The starting design is an 80-residue minibinder against a PadR family transcriptional regulator from Actinomycetes.

Target sequence: MVLMSVGGYLVLGLLLDGPASGYELGTRASRAVAYFWPITRSHIYAELPKLVDRGHATVQHVVQEAVPDKRVYTATDAGLHAFRGWLDGFNTVSERARQPLQIQMHFAQHTSAEHLLGQLDQWEAELRNTLVLCQELLAEYADHAGRSLTARFAINRAEADLTWIGEARTTLS

Starting binder: LKFPPGDLDDPEAFEAELDAEMEKIADEVLEQYPDYDGDDDDDDDDDAYEAADAEFERRAEAAEALLEEYFEALERARRR

Structure prediction before any mutation:
Amino acid sequence: MVLMSVGGYLVLGLLLDGPASGYELGTRASRAVAYFWPITRSHIYAELPKLVDRGHATVQHVVQEAVPDKRVYTATDAGLHAFRGWLDGFNTVSERARQPLQIQMHFAQHTSAEHLLGQLDQWEAELRNTLVLCQELLAEYADHAGRSLTARFAINRAEADLTWIGEARTTLS
Amino acid sequence: LKFPPGDLDDPEAFEAELDAEMEKIADEVLEQYPDYDGDDDDDDDDDAYEAADAEFERRAEAAEALLEEYFEALERARRR
């Protein structure tokens, strides 16, 4: 039985798209997965040696002139097998999201409307950034049904959240 | 943070140095925060995890900003 974190499987999945350094994986993750599964760059770097220790990835030190050696990681066949098993495993389909802002709204009598409106402004900015990214991803992933569906899901949720933010602003003003 | 004086015509060399710097930062942060295990627990915040993350990100952002300035300078030099 393998007890690997979701972050570990995500890094492994990103390596299945092709060999990469930790820096390159951070770029892939930030664009391709972070909008639906936030993962920090430090988490990515922490998972890479664990993948190598478990035999799910290999590391090659690419010797270079006049610059430091580059660590390039490659998923192994064992890693691919583990990843497929994880995708087929016991993922919970119906999990409730936790949203701290909803706690603040439920107990709004204990804070100011100005504070809550500020939180809504910050969230709206994040949602608009997500919309921009996901529209770009839809174009990029036109031939990948799964990745398109994930981006579409994020767009639909962001649009619903923006609608609710408008309602909340009206209520709090 | 220190980058070697480099050839402005070699963006791959500068990027390789940045990549190595980020791996060095990761090694040092993980050593500084030995309780950090990278566990993905959506239910809880971990102070050690949060501290390690914040330290890595601060240093990584500084290094990335220097990379961006380097590429912009290289691009301007090539347009001349």

All structures and effects on binding are computed by a model, not measured.

Binder helix 1 lies along target Y23, Y45, V67 and P68, with binder E23 and D27 forming salt bridges to target R71. The following loop hydrogen-bonds to target H43 and K50. On helix 2, binder D53 hydrogen-bonds to target T40 and S42, while binder E57 and E64 pair with target R41. Each variant is made from the reference, the best design so far, which is initially this one. All changes are in the binder.

## Variant 1: A26E and F56L

With A26E and F56L, predicted affinity falls sharply. In the reference, binder A26 rests against target Y45, and binder F56 covers target R41, S42 and Y45. The variant cannot be placed reliably. A charge beside the tyrosine ring or the loss of aromatic packing could be responsible, but the effects are not separated.

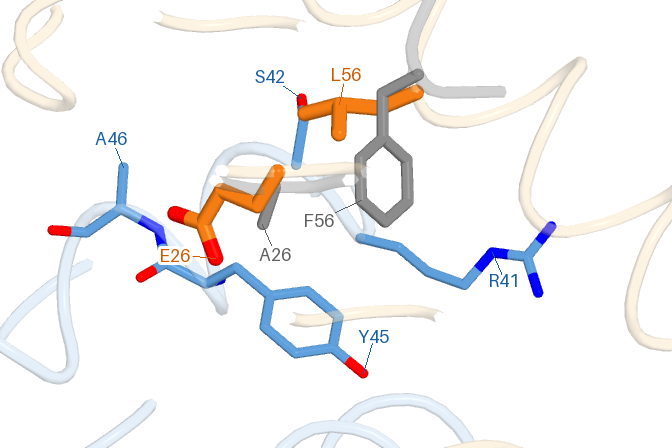
A26E and F56L laid onto the reference pose near target R41, S42, Y45 and A46, with old side chains gray, new ones orange and target residues blue. Throughout, dashed lines are the polar contacts of just the one model drawn; a bond that most other predictions lack is treated as absent in the text.

## Variant 2: E23Y

E23Y is predicted to be beneficial, and the variant becomes the reference. The glutamate lies against target Y45 and pairs with R71. The tyrosine keeps both neighbors, reaches target Y73 and hydrogen-bonds to the backbone of target G22. These additions appear to outweigh losing the salt bridges from binder E23 and D27 to target R71.

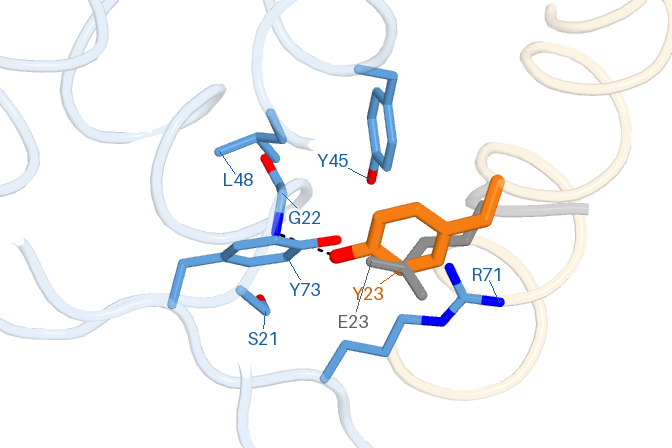
E23Y with target G22, Y45, R71 and Y73.

## Variant 3: E64D

The E64D variant scores below the reference. Either acid forms a salt bridge with target R41, but the pose shifts: binder D19 loses its packing against target Y23, and binder D39 meets target S5. The shorter side chain may hold the arginine only at a cost to the fit elsewhere.

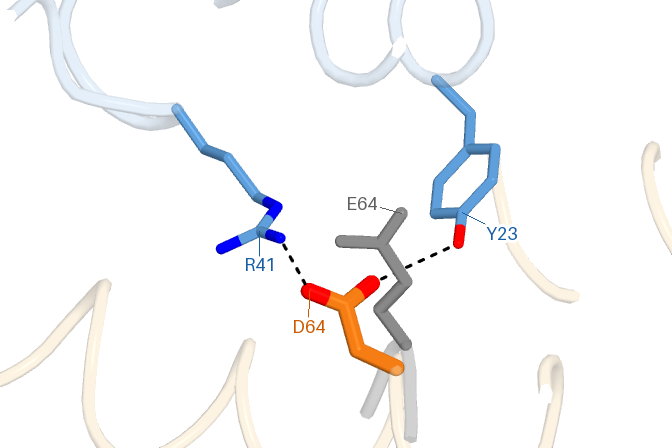
E64D near target Y23 and R41, with the old binder laid onto the new pose.

## Variant 4: L18V and D19N

Together, L18V and D19N are predicted to be highly deleterious. Both original residues contact target Y23, and binder D19 also hydrogen-bonds to that residue's backbone and to target Y45. No dependable pose emerges for the variant. Valine has less reach, and asparagine is a weaker hydrogen-bond acceptor than aspartate, so either change could contribute.

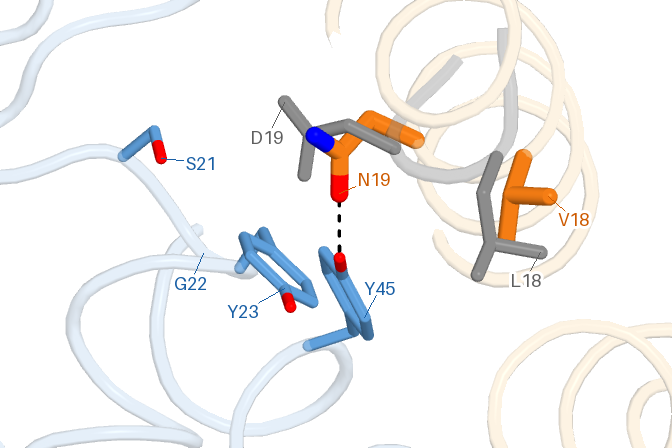
L18V and D19N with target S21, G22, Y23 and Y45.

## Variant 5: A16F and Y49D

Predicted affinity rises with A16F and Y49D, and both are carried forward. Where the alanine touches only target V67, the phenylalanine also reaches target Q64 and K70. Y49D gives up a hydrogen bond to target H43, and binder Y36 gains contact with target A46. The broader packing at binder position 16 is a plausible source of the gain, though neither change is tested alone.

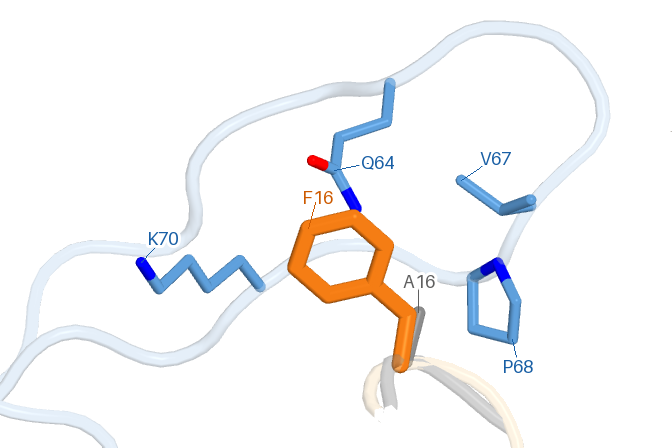
A16F with target Q64, V67, P68 and K70.

## Variant 6: Y23K and A26Y

The variant carrying Y23K and A26Y is expected to be a stronger binder and becomes the reference. Binder K23 retains only the contact with target Y45, while binder Y26 spans target Y45 and A46. Binder F16 moves from target Q64 and V67 toward S21, binder E15 hydrogen-bonds to that serine, and binder E12 pairs with target K70. The new ring and these adjustments may together more than repay the contacts lost at binder position 23.

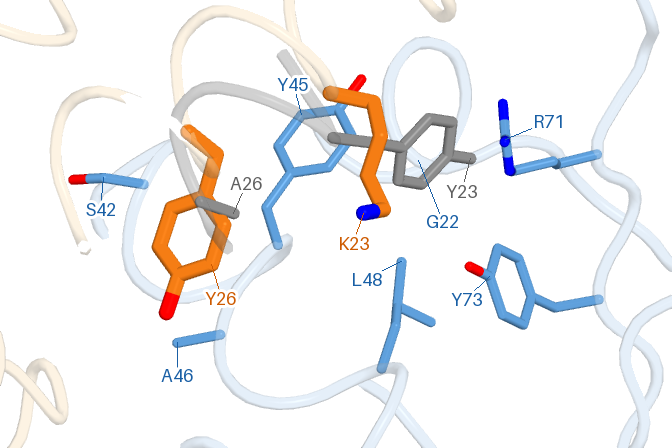
Y23K and A26Y with target G22, Y45, A46, R71 and Y73.

## Variant 7: E21W and K23Y

Combining E21W with K23Y is predicted to be harmful. Binder position 21 has no lasting target contact with either side chain. The restored tyrosine keeps target Y45 and adds R71 and Y73, but binder E15 loses its hydrogen bond to target S21. Tyrosine may suit this position less well alongside binder Y26, although the contacts do not clearly explain the decline.

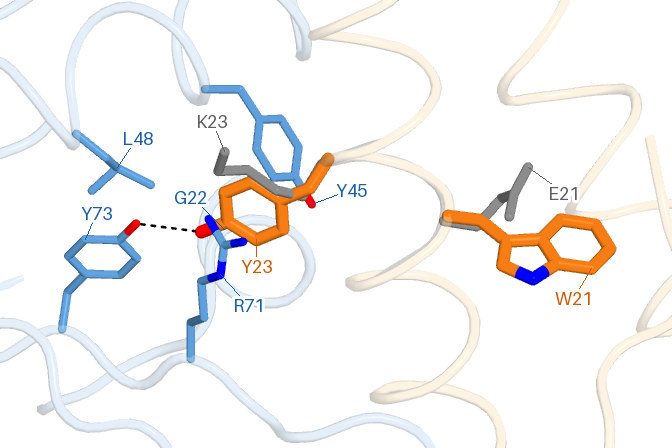
E21W and K23Y with target Y45, R71 and Y73.

## Variant 8: E57M

Predicted affinity falls steeply with E57M alone. The salt bridge to target R41 disappears, and the methionine lies against target S42 and H43 in a different pose. This suggests that the charge pair helps position helix 2 in a way that nonpolar packing cannot.

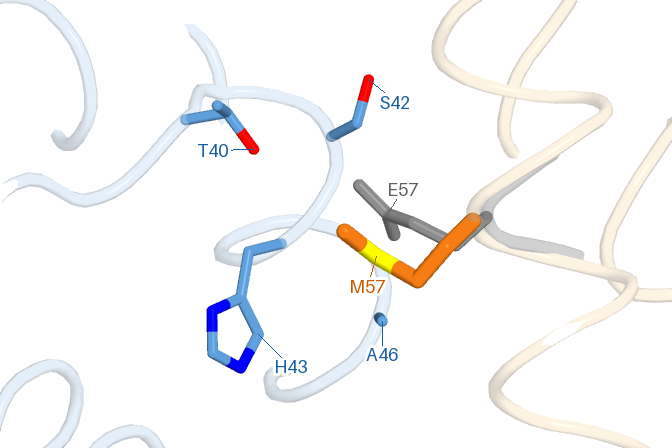
E57M near target T40, S42, H43 and A46, with the old binder laid onto the new pose.

## Variant 9: A20S and E21W

The pair A20S and E21W is predicted to be neutral, and the reference stands. Binder A20 sits against target P68, whereas serine only grazes target P68 and R71. The tryptophan again makes no stable contact, and its tolerance here points to K23Y as the likelier cause of the loss in variant 7.

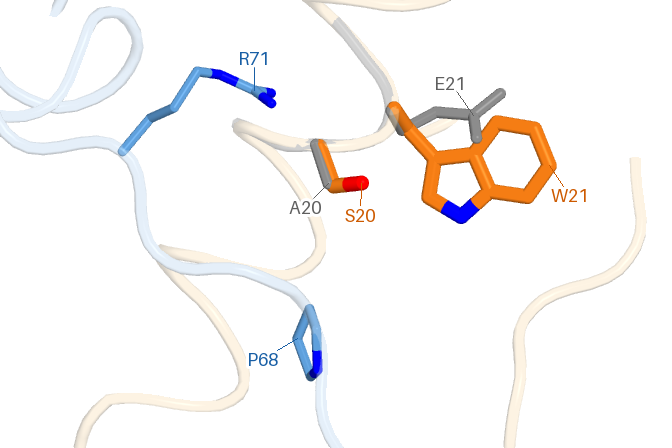
A20S and E21W with target P68 and R71.

## Variant 10: D19A and G38A

With D19A and G38A, the design is expected to be a much weaker binder. In the reference, binder D19 nestles against target S21 and Y23 and hydrogen-bonds to target Y45 and the backbone of G22 and Y23. The backbone of binder G38 bonds to target H43. The variant's placement is uncertain, but an alanine side chain cannot reproduce the aspartate's network, which may explain the loss.

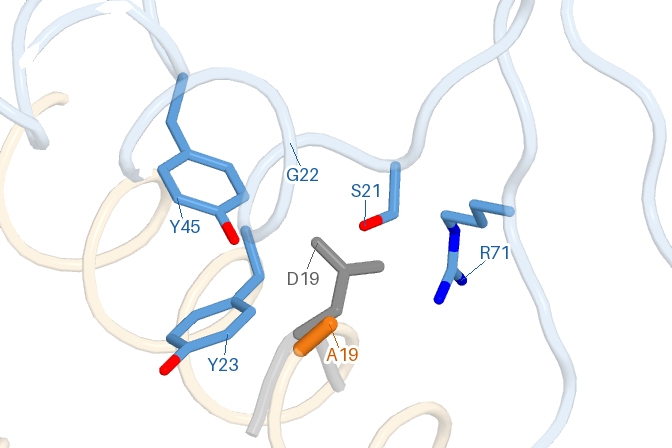
D19A laid onto the reference pose near target S21, G22, Y23 and Y45.

## Variant 11: L1M and A20S

L1M with A20S scores about level with the reference and is not kept. Neither leucine nor methionine at the binder's N-terminus steadily engages the target. Serine again loosens the contact with target P68, while binder Y26 gains one with target S42.

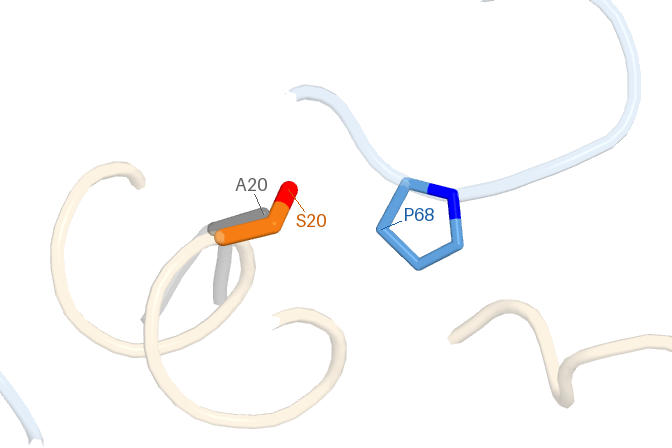
A20S, in the variant also carrying L1M, with target P68.

## Variant 12: A20S

On its own, A20S is predicted to be harmless but brings no gain, so alanine stays. The contact with target P68 again becomes marginal, suggesting that close packing here contributes little.

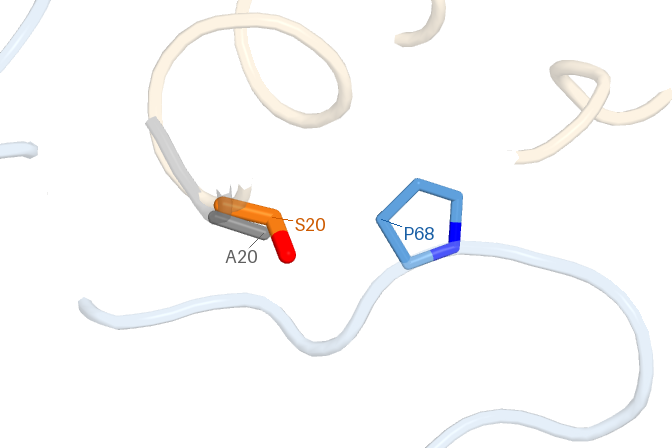
A20S with target P68.

## Variant 13: G38A and D44E

G38A and D44E leave predicted affinity about unchanged, and neither is adopted. The backbone hydrogen bond from binder G38 to target H43 is lost, and binder position 44 has no persistent contact before or after. Binder Y26 meets target S42, and binder D37 settles against target A46, near the like-charged target E47. The tolerance of G38A here implicates D19A in variant 10.

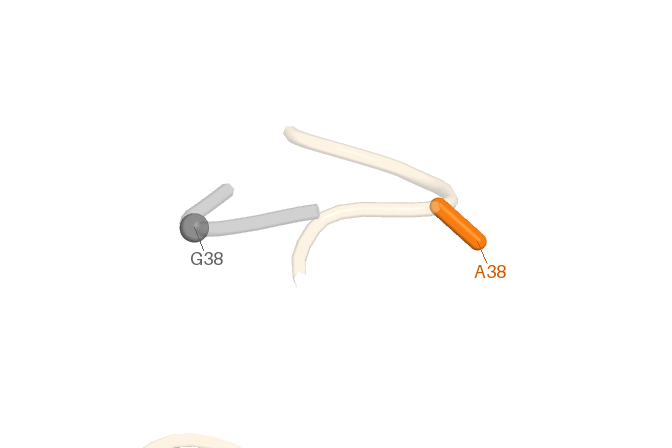
G38A with the old binder laid onto the new pose and no target residue close enough to draw.

## Variant 14: G38P and E57M

The variant with G38P and E57M scores far below the reference. The original residues provide the backbone bond to target H43 and a salt bridge to target R41, and the model finds no convincing arrangement once they are replaced. Because E57M alone produces a large drop, any added cost of a rigid proline in the loop is unknown.

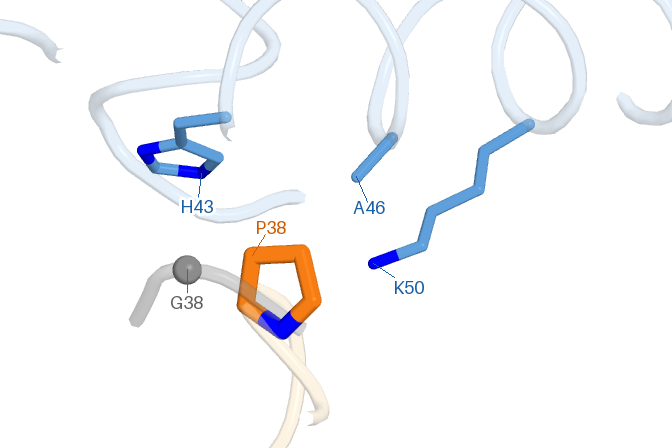
G38P laid onto the reference pose near target H43, A46 and K50.

## Variant 15: M22K

M22K is predicted to be strongly deleterious. The methionine fits against target Y23 and Y45, whereas the lysine variant has no well-defined pose. A likely reason is the cost of burying a positive charge in this aromatic patch, close to target R41.

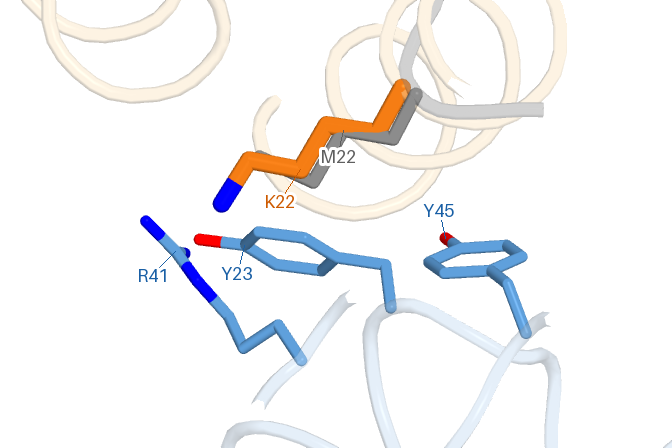
M22K laid onto the reference pose near target Y23, R41 and Y45.

## The resulting design

The best design overall is variant 6, which differs from the start by A16F, E23K, A26Y and Y49D. It scores far above the starting design, and its interface is predicted with confidence.

Final binder: LKFPPGDLDDPEAFEFELDAEMKKIYDEVLEQYPDYDGDDDDDDDDDADEAADAEFERRAEAAEALLEEYFEALERARRR

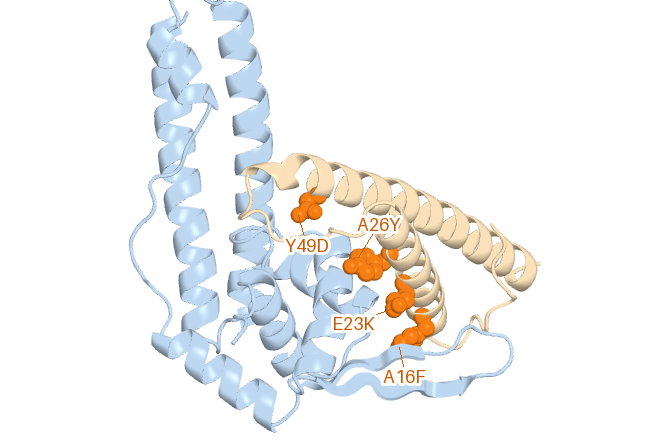
The final complex, with the target pale blue, the binder pale orange and side chains that differ from the start shown as orange spheres.

The predictions favor a binder that covers target Y23 and Y45 with nonpolar and aromatic side chains, here binder L18, M22, Y26 and F56. They also favor precisely placed acids: binder D19 facing the backbone of target G22 and Y23, and binder E57 and E64 reaching target R41. Single changes support the roles of binder M22, E57 and E64, while the case for the others rests on paired changes. Binder Y36 and D53 supply hydrogen bonds around target S42 but are untested.

Aromatic rings at binder positions 16 and 26 accompany predicted gains. The preference at binder position 23 seems to depend on context, with tyrosine favored over glutamate at first and lysine apparently over tyrosine later. Binder positions 1, 20, 21 and 44 tolerate the changes tried, as position 38 does alanine. The predictions argue against lysine at binder position 22, removing the charge at 57, shortening the acid at 64, combining A26E with F56L and, probably, replacing the aspartate at 19.